Designing a minibinder against a trafficking protein particle complex subunit

The target, a trafficking protein particle complex subunit from Eumetazoa: MALSVAVVGKDNEPLYVHTSSPDTDLKFHYIIHTCLDVIEEKTSSLTKSTQDPRELYLGLLYPTEDYKVYGYVTNTKIKFVIVVDSGNATLRDNDIRMMFRKVHSAYVAMVSNPFYNHGDPIKSTMFQKAVDTLMVTDGP

The starting binder, 68 residues long: NISLKEIIELIREIAKQFPKPENRRKMRELIYWVRFIYEKNKDKDEEYVLRFLLRMVRRRARKLRALD

A model of the two together, with the target as the first chain:
């Protein structure tokens, strides 16, 4: 499951960052901000002109020794970022795709609220609950 | 001891050195992230957070200089 989940606006402003542990919160904010350069490179690539212009999932943006960082961009240029433990051998690419679909579905539900202004930080408890289902838990 | 205001002024000073619109956009982006991180974490250990943010800004500046 995820160590951190982020939603980033079309101007690369942070809308939401949730981290499983407070000890790593600053590290993941930095990692997520850093990955935006990689997302921009991938989305500006000529490969976006291929026969799959609707592929929203960017895949692995970069691995580190301890973490894997995955990206996803909506048609409205909202970015999602998911950070997972490198040592989690049970998470396959399709599992990450499913996690992003859950985030995207929750985001769509959240922005359907007519009082939500695009570009505002996300404060929805329903969105937070959806993200919680994706997060690493230490268990009881 | 550096303040959030001084970090933001540093970002603006760096942005003047790299006037191309793409670089100025990246500096504006950095301001969004610096503010977001500070507000989320200031109540815990403000001095540590501010030093972290200063390192973050310095790393971005090094990257810009290397590309220029």
């Amino acid at each position: 499951m995820a160590l951190s989940v982020a939603v980033v606006g079309k101007d690369n402003e942070p809308l939401y960052v949730h981290t499983s542990s407070p000890d790593t919160d600053l590290k993941f904010h930095y990692i997520i901000h850093t990955c935006l350069d990689v997302i921009e490179e991938k989305t500006s690539s000529l490969t976006k002109s291929t026969q799959d212009p609707r592929e929203l999932y960017l895949g692995l943006l970069y691995p580190t020794e301890d973490y894997k960082v995955y990206g996803y961009v909506t048609n409205t240029k909202i970015k999602f970022v998911i950070v997972v433990d490198s040592g989690n051998a049970t998470l396959r690419d399709n599992d990450i795709r499913m996690m992003f679909r859950k985030v995207h579905s929750a985001y769509v539900a959240m922005v359907s609220n007519p009082f939500y202004n695009h570009g505002d930080p996300i404060k929805s408890t329903m969105f937070q609950k959806a993200v919680d289902t994706l997060m690493v838990t230490d268990g009881p | 001891n550096i303040s959030l205001k001084e970090i933001i002024e540093l970002i603006r000073e760096i942005a003047k050195q790299f006037p191309k619109p793409e670089n100025r956009r990246k500096m504006r982006e950095l301001i969004y992230w610096v503010r977001f991180i500070y507000e989320k974490n200031k109540d815990k250990d403000e001095e540590y957070v501010l030093r972290f943010l200063l390192r973050m800004v310095r790393r971005r500046a090094r990257k810009l200089r290397a590309l220029d």

The site on the target spans a helical stretch from Asp25 to Glu40, a loop from Asp11 to Pro14, and the strand residues Val8, Leu15, Tyr16 and Val17. The binder faces it with helices 2 and 3. All structures and binding effects described here are computed, and none is measured.

Each variant is made from the parent, the best design so far, and compared with it. Residues belong to the binder unless assigned to the target.

Problem: In helix 2, what follows from mutating Trp33 to Tyr and Lys40 to Ser?

Solution: Predicted affinity is far lower. Trp33 lies against target Val8, Pro14, Val17, Ile32, His33 and Leu36 and hydrogen-bonds to the backbone of target Asn12. Tyrosine keeps only target Pro14, His33 and Leu36. Serine gives up lysine's salt bridge to target Asp25 and hydrogen bonds to target His29 and the Val17 backbone. Either shorter side chain could be responsible.

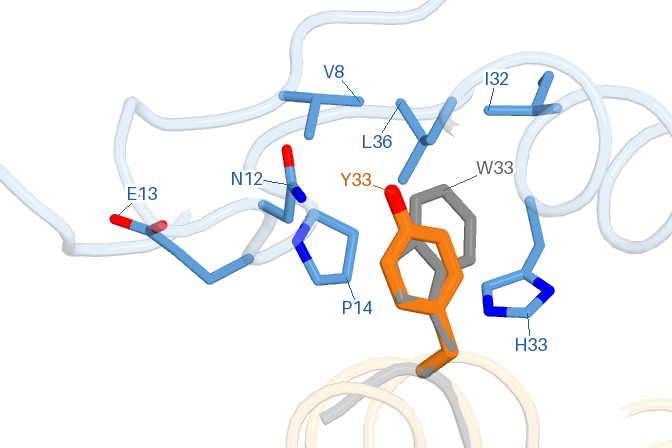
Trp33 to Tyr, with the old side chain gray, the new one orange, and target residues including Pro14, His33 and Leu36 blue. These views use one predicted model apiece and draw its polar contacts as dashes; a bond that most other predictions lack is treated as absent in the text.

Problem: How does the binder fare with Leu30 to Met and Phe36 to Asp, both in helix 2?

Solution: Predicted affinity is about the same, so the parent stays. Methionine rests against target His33, which leucine only grazes. Aspartate loses the ring's packing with target Tyr16 and Val17, but keeps target Pro14 and hydrogen-bonds to target His29. The mutations may offset each other, or both may matter little.

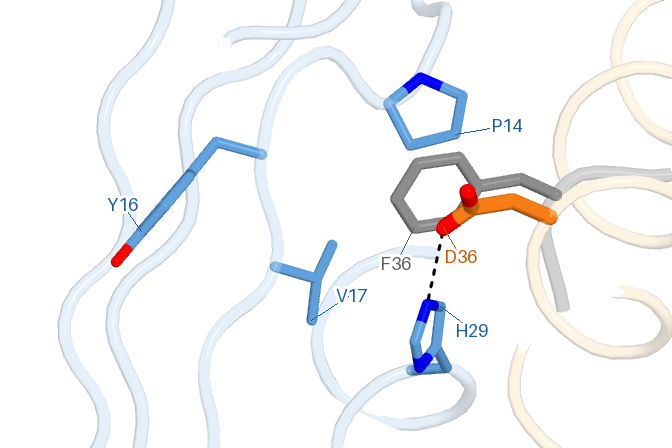
Phe36 to Asp beside target Pro14, Tyr16, Val17 and His29.

Problem: What happens when helix 2 takes Trp33 to Phe and Ile37 to Thr?

Solution: This variant has lower predicted affinity. Phenylalanine lacks the indole NH that bonds to the target's Asn12 backbone, and it no longer reaches target Val8 or Val17. Threonine keeps isoleucine's contact with target His29 and adds a hydrogen bond. The smaller ring is the likelier cause, though it is not tested alone.

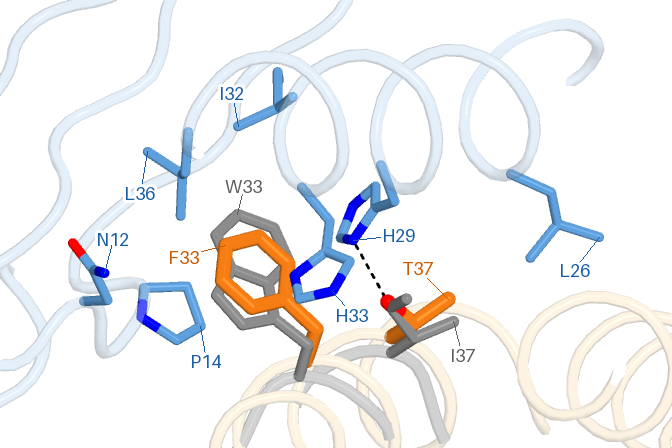
Trp33 to Phe and Ile37 to Thr, with target residues including Asn12, Pro14 and His29.

Problem: What is the effect of Trp33 to Arg in helix 2 with Lys63 to Tyr in helix 3?

Solution: Predicted affinity falls sharply. Arginine preserves the bond to the target's Asn12 backbone and adds one to target His33, but loses the nonpolar target residues Val8, Val17 and Ile32. Tyrosine forfeits the Lys63 salt bridge to target Asp37. Poorer packing and the lost charge pair may both contribute.

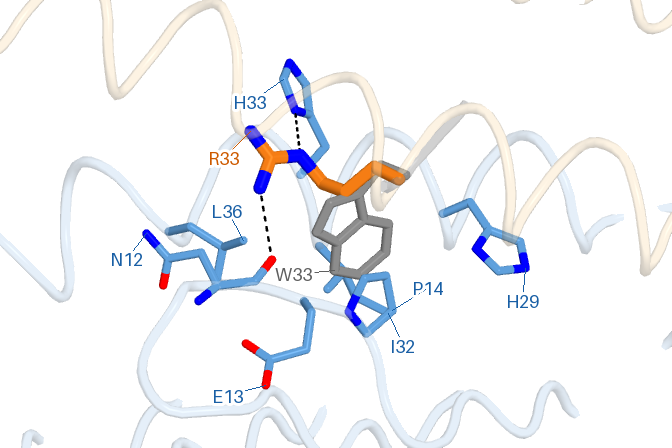
Trp33 to Arg among target residues including Asn12, Pro14, Ile32 and His33.

Problem: How do Lys26 to Met and Lys40 to Gln, in helix 2, affect the design?

Solution: The pair lowers predicted affinity. Lys26 forms salt bridges with target Asp37 and Glu40, whereas methionine finds no lasting partner. Glutamine retains the bond to the target's Val17 backbone but loses target Asp25 and His29. Both mutations remove a positive charge facing the acidic helix, which plausibly explains the decline.

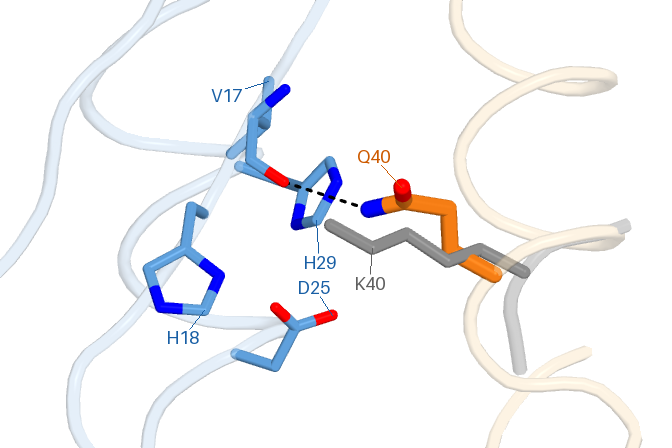
Lys40 to Gln near target Val17, Asp25 and His29.

Problem: What does Lys26 to Tyr do on its own?

Solution: Predicted affinity is much lower. Tyrosine leans on target Asp37, but the salt bridges to target Asp37 and Glu40 are gone. Lost charge is probably only part of the reason: the variant with Met26 suffers less, so the bulky ring may also fit poorly.

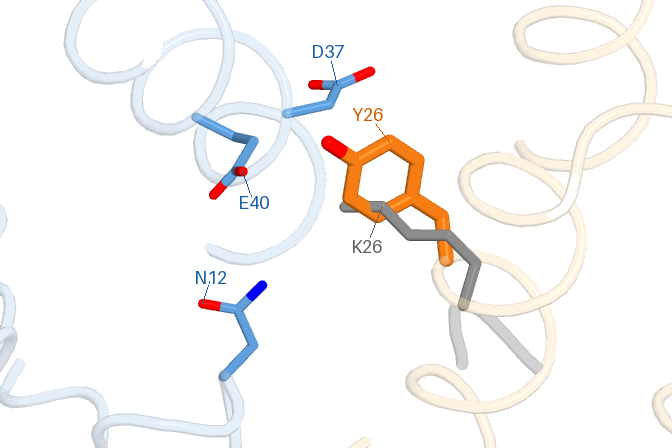
Lys26 to Tyr with target Asn12, Asp37 and Glu40.

Problem: Where does Phe36 to Lys leave the design?

Solution: Predicted affinity is essentially unchanged. Lysine loses target Tyr16 but still lies along target Pro14, Val17 and His29, its long hydrocarbon stem presumably standing in for the ring. The bridge from Lys26 to target Asp37 also disappears, suggesting that this particular bridge is dispensable.

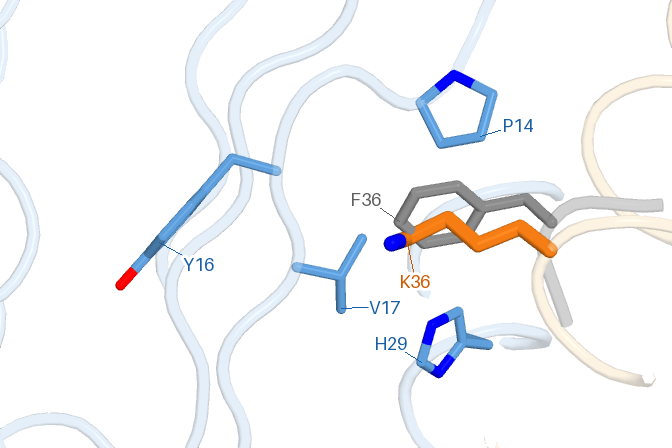
Phe36 to Lys alongside target Pro14, Tyr16, Val17 and His29.

Problem: And if the mutation is Phe36 to Leu?

Solution: Predicted affinity again holds level, and the starting design remains the parent. Leucine keeps target Pro14 and His29 without reaching target Tyr16 or Val17. Nearby, Tyr32 picks up target Pro14 and Trp33 picks up target His29, which may compensate.

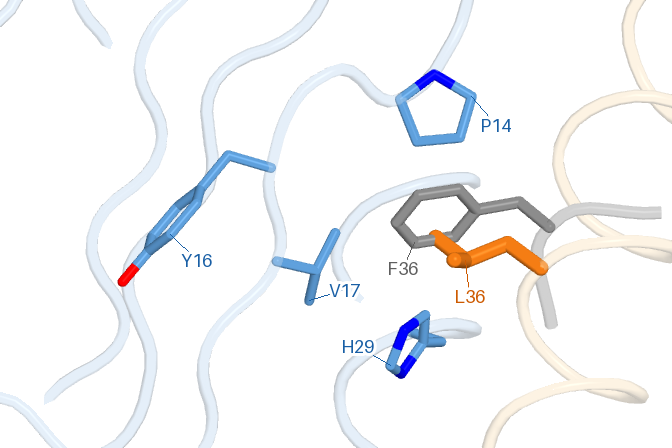
Phe36 to Leu facing target Pro14, Tyr16, Val17 and His29.

Problem: What comes of Glu22 to Arg, early in helix 2?

Solution: Predicted affinity is higher, and this variant becomes the parent. Glu22 puts a negative charge close to target Glu40. Arginine only brushes that residue in this model, so the gain probably reflects relief of repulsion and a better overall charge match. It comes even though Asn41 loosens its hold on target Asp25 and Leu26.

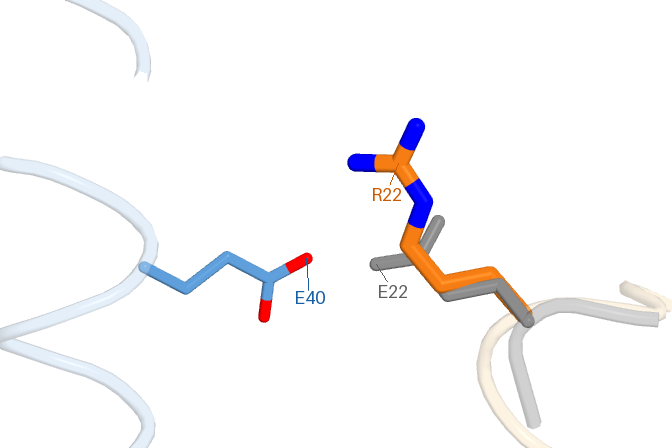
Glu22 to Arg opposite target Glu40.

Problem: How does the new parent respond to Arg22 to Phe with Phe36 to Leu?

Solution: Its predicted affinity drops. Phe22, like arginine, makes little contact with target Glu40, and the Arg25 salt bridge to that residue is lost. Leu36 gives up target Leu15, Tyr16 and Val17. Since Leu36 is tolerated in the earlier parent, suspicion falls on removing the charge at position 22.

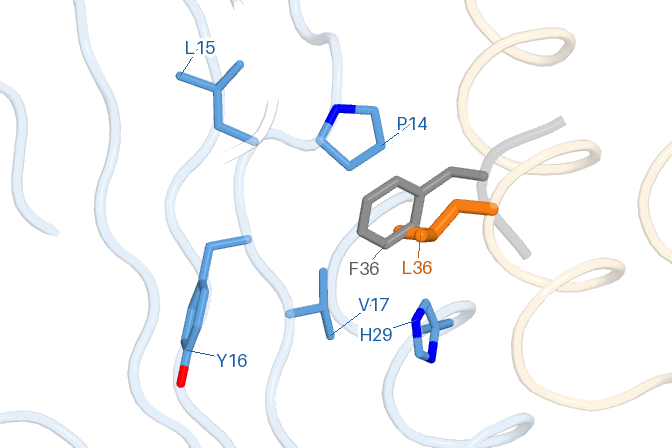
Phe36 to Leu with target Pro14, Leu15, Tyr16, Val17 and His29.

Problem: What results from Arg22 to His and Glu29 to Asp in helix 2?

Solution: Lower predicted affinity results. Histidine gains a hydrogen bond to target Glu40 but is usually uncharged. Glu29 touches and hydrogen-bonds to target Asn12, while aspartate, one carbon shorter, scarcely reaches target Asp11 and Asn12. The cost could lie in charge, reach or both.

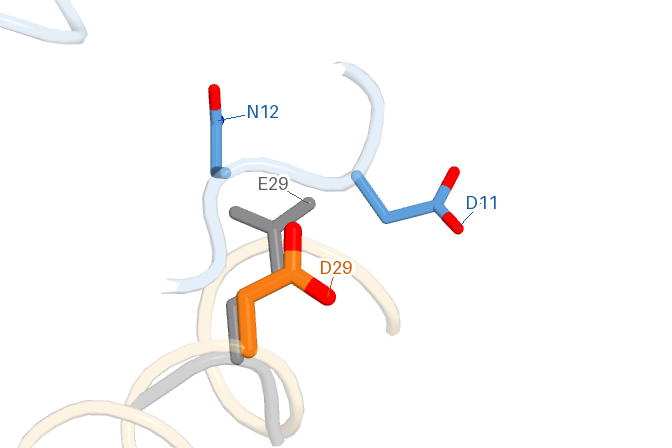
Glu29 to Asp near target Asp11 and Asn12.

Problem: What follows from Asn23 to Leu in helix 2 and Leu53 to Asn in helix 3?

Solution: Predicted affinity hardly moves, and neither mutation is kept. Neither position engages the target steadily, before or after. The bridge from Arg25 to target Glu40 vanishes here too, at no evident cost.

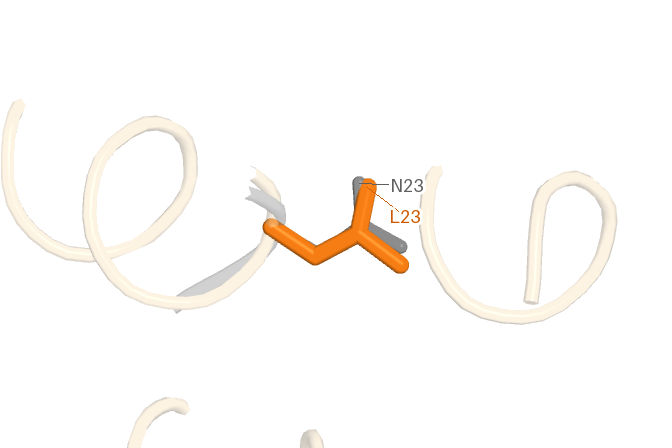
Asn23 to Leu, with no target residue close enough to be drawn.

Problem: How does Asp43 to Ser, late in helix 2, turn out?

Solution: The variant roughly matches the parent in predicted affinity and is not carried forward. Neither side chain has a stable target contact, which probably explains why removing this negative charge does so little.

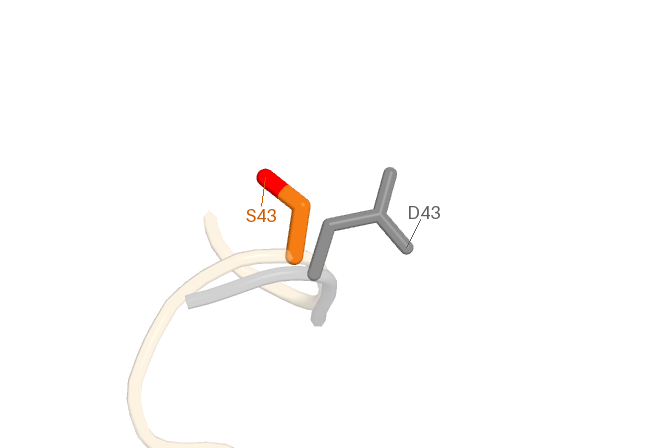
Asp43 to Ser, with no target residue near enough to show.

Problem: What happens with Asn41 to His in helix 2 and Asp68 to Gln at the chain's end?

Solution: Predicted affinity rises, and both mutations pass into the new parent. Where asparagine only skims target Asp25 and Leu26, histidine sits against both and hydrogen-bonds to the aspartate. Its ring offers a flat surface as well as a polar nitrogen. Position 68 has no steady target contact either way, making His41 the likelier source of the gain.

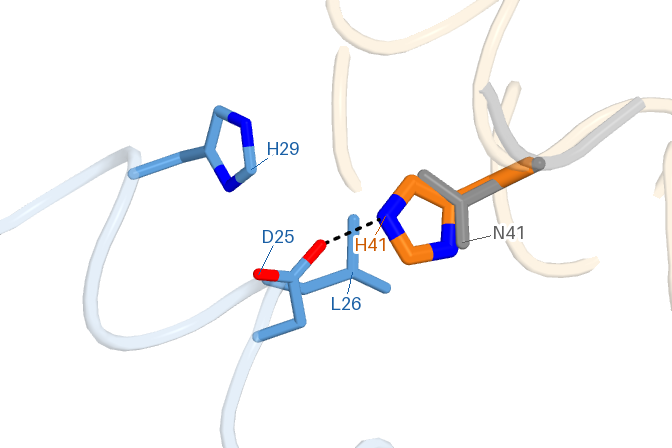
Asn41 to His beside target Asp25, Leu26 and His29.

Problem: What is the effect of His41 to Asn together with Arg60 to Gln in helix 3?

Solution: Predicted affinity is lower. The reversion undoes the close fit with target Asp25 and Leu26. Glutamine loses arginine's salt bridge to target Asp37 and most of its contact with target His33. This is consistent with a role for His41, but the two losses cannot be separated.

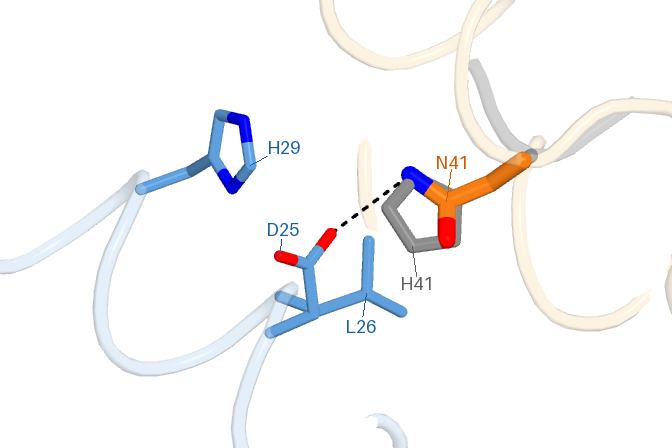
His41 to Asn beside target Asp25, Leu26 and His29.

Problem: How does the parent fare with Trp33 to Tyr alone?

Solution: Predicted affinity is far lower. Tyrosine keeps the bond to the target's Asn12 backbone and still meets target Pro14, His33 and Leu36, but loses target Val8, His29 and Ile32. The hydrogen bond is evidently not enough, and the broad indole surface seems to be what this patch needs.

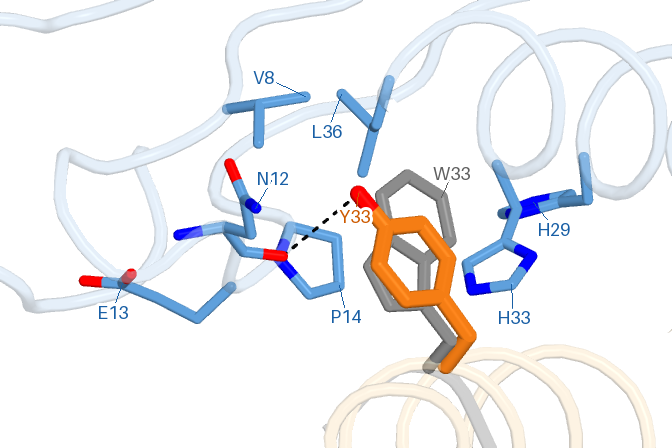
Trp33 to Tyr among target residues including Val8, Asn12, Pro14 and His29.

The best design carries Glu22 to Arg, Asn41 to His and Asp68 to Gln. Its predicted affinity is far higher than that of the starting binder, and its interface is modelled with confidence.

The final sequence: NISLKEIIELIREIAKQFPKPRNRRKMRELIYWVRFIYEKHKDKDEEYVLRFLLRMVRRRARKLRALQ

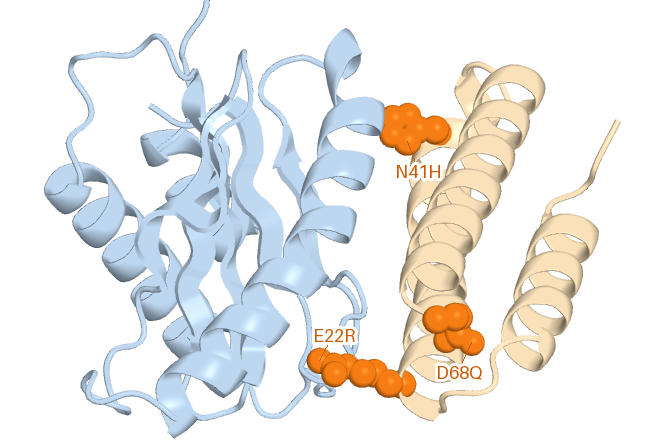
The final complex, with the target pale blue, the binder pale orange, and side chains that differ from the start as orange spheres.

The predictions favor a binder centered on Trp33, whose large ring covers the patch around target Val8, Pro14, Ile32 and Leu36. They also favor positive side chains along the target's acidic helix. In the final model Arg22 pairs with target Glu40, Lys26 with target Asp37 and Glu40, Arg60 and Lys63 with target Asp37, and Lys40 with target Asp25. A polar ring at position 41 appears to suit target Asp25 and Leu26, and Glu29 has the length to reach target Asn12. The evidence for positions 29, 40, 41, 60 and 63 comes only from paired mutations.

Position 36 is more forgiving, accepting leucine or lysine in the starting design, and the mutations at 23, 43 and 53 make little difference. The predictions argue against replacing Trp33, even with another aromatic residue, against placing an acid opposite target Glu40, and against trading the basic side chains at 22, 26, 40, 60 and 63 for neutral ones.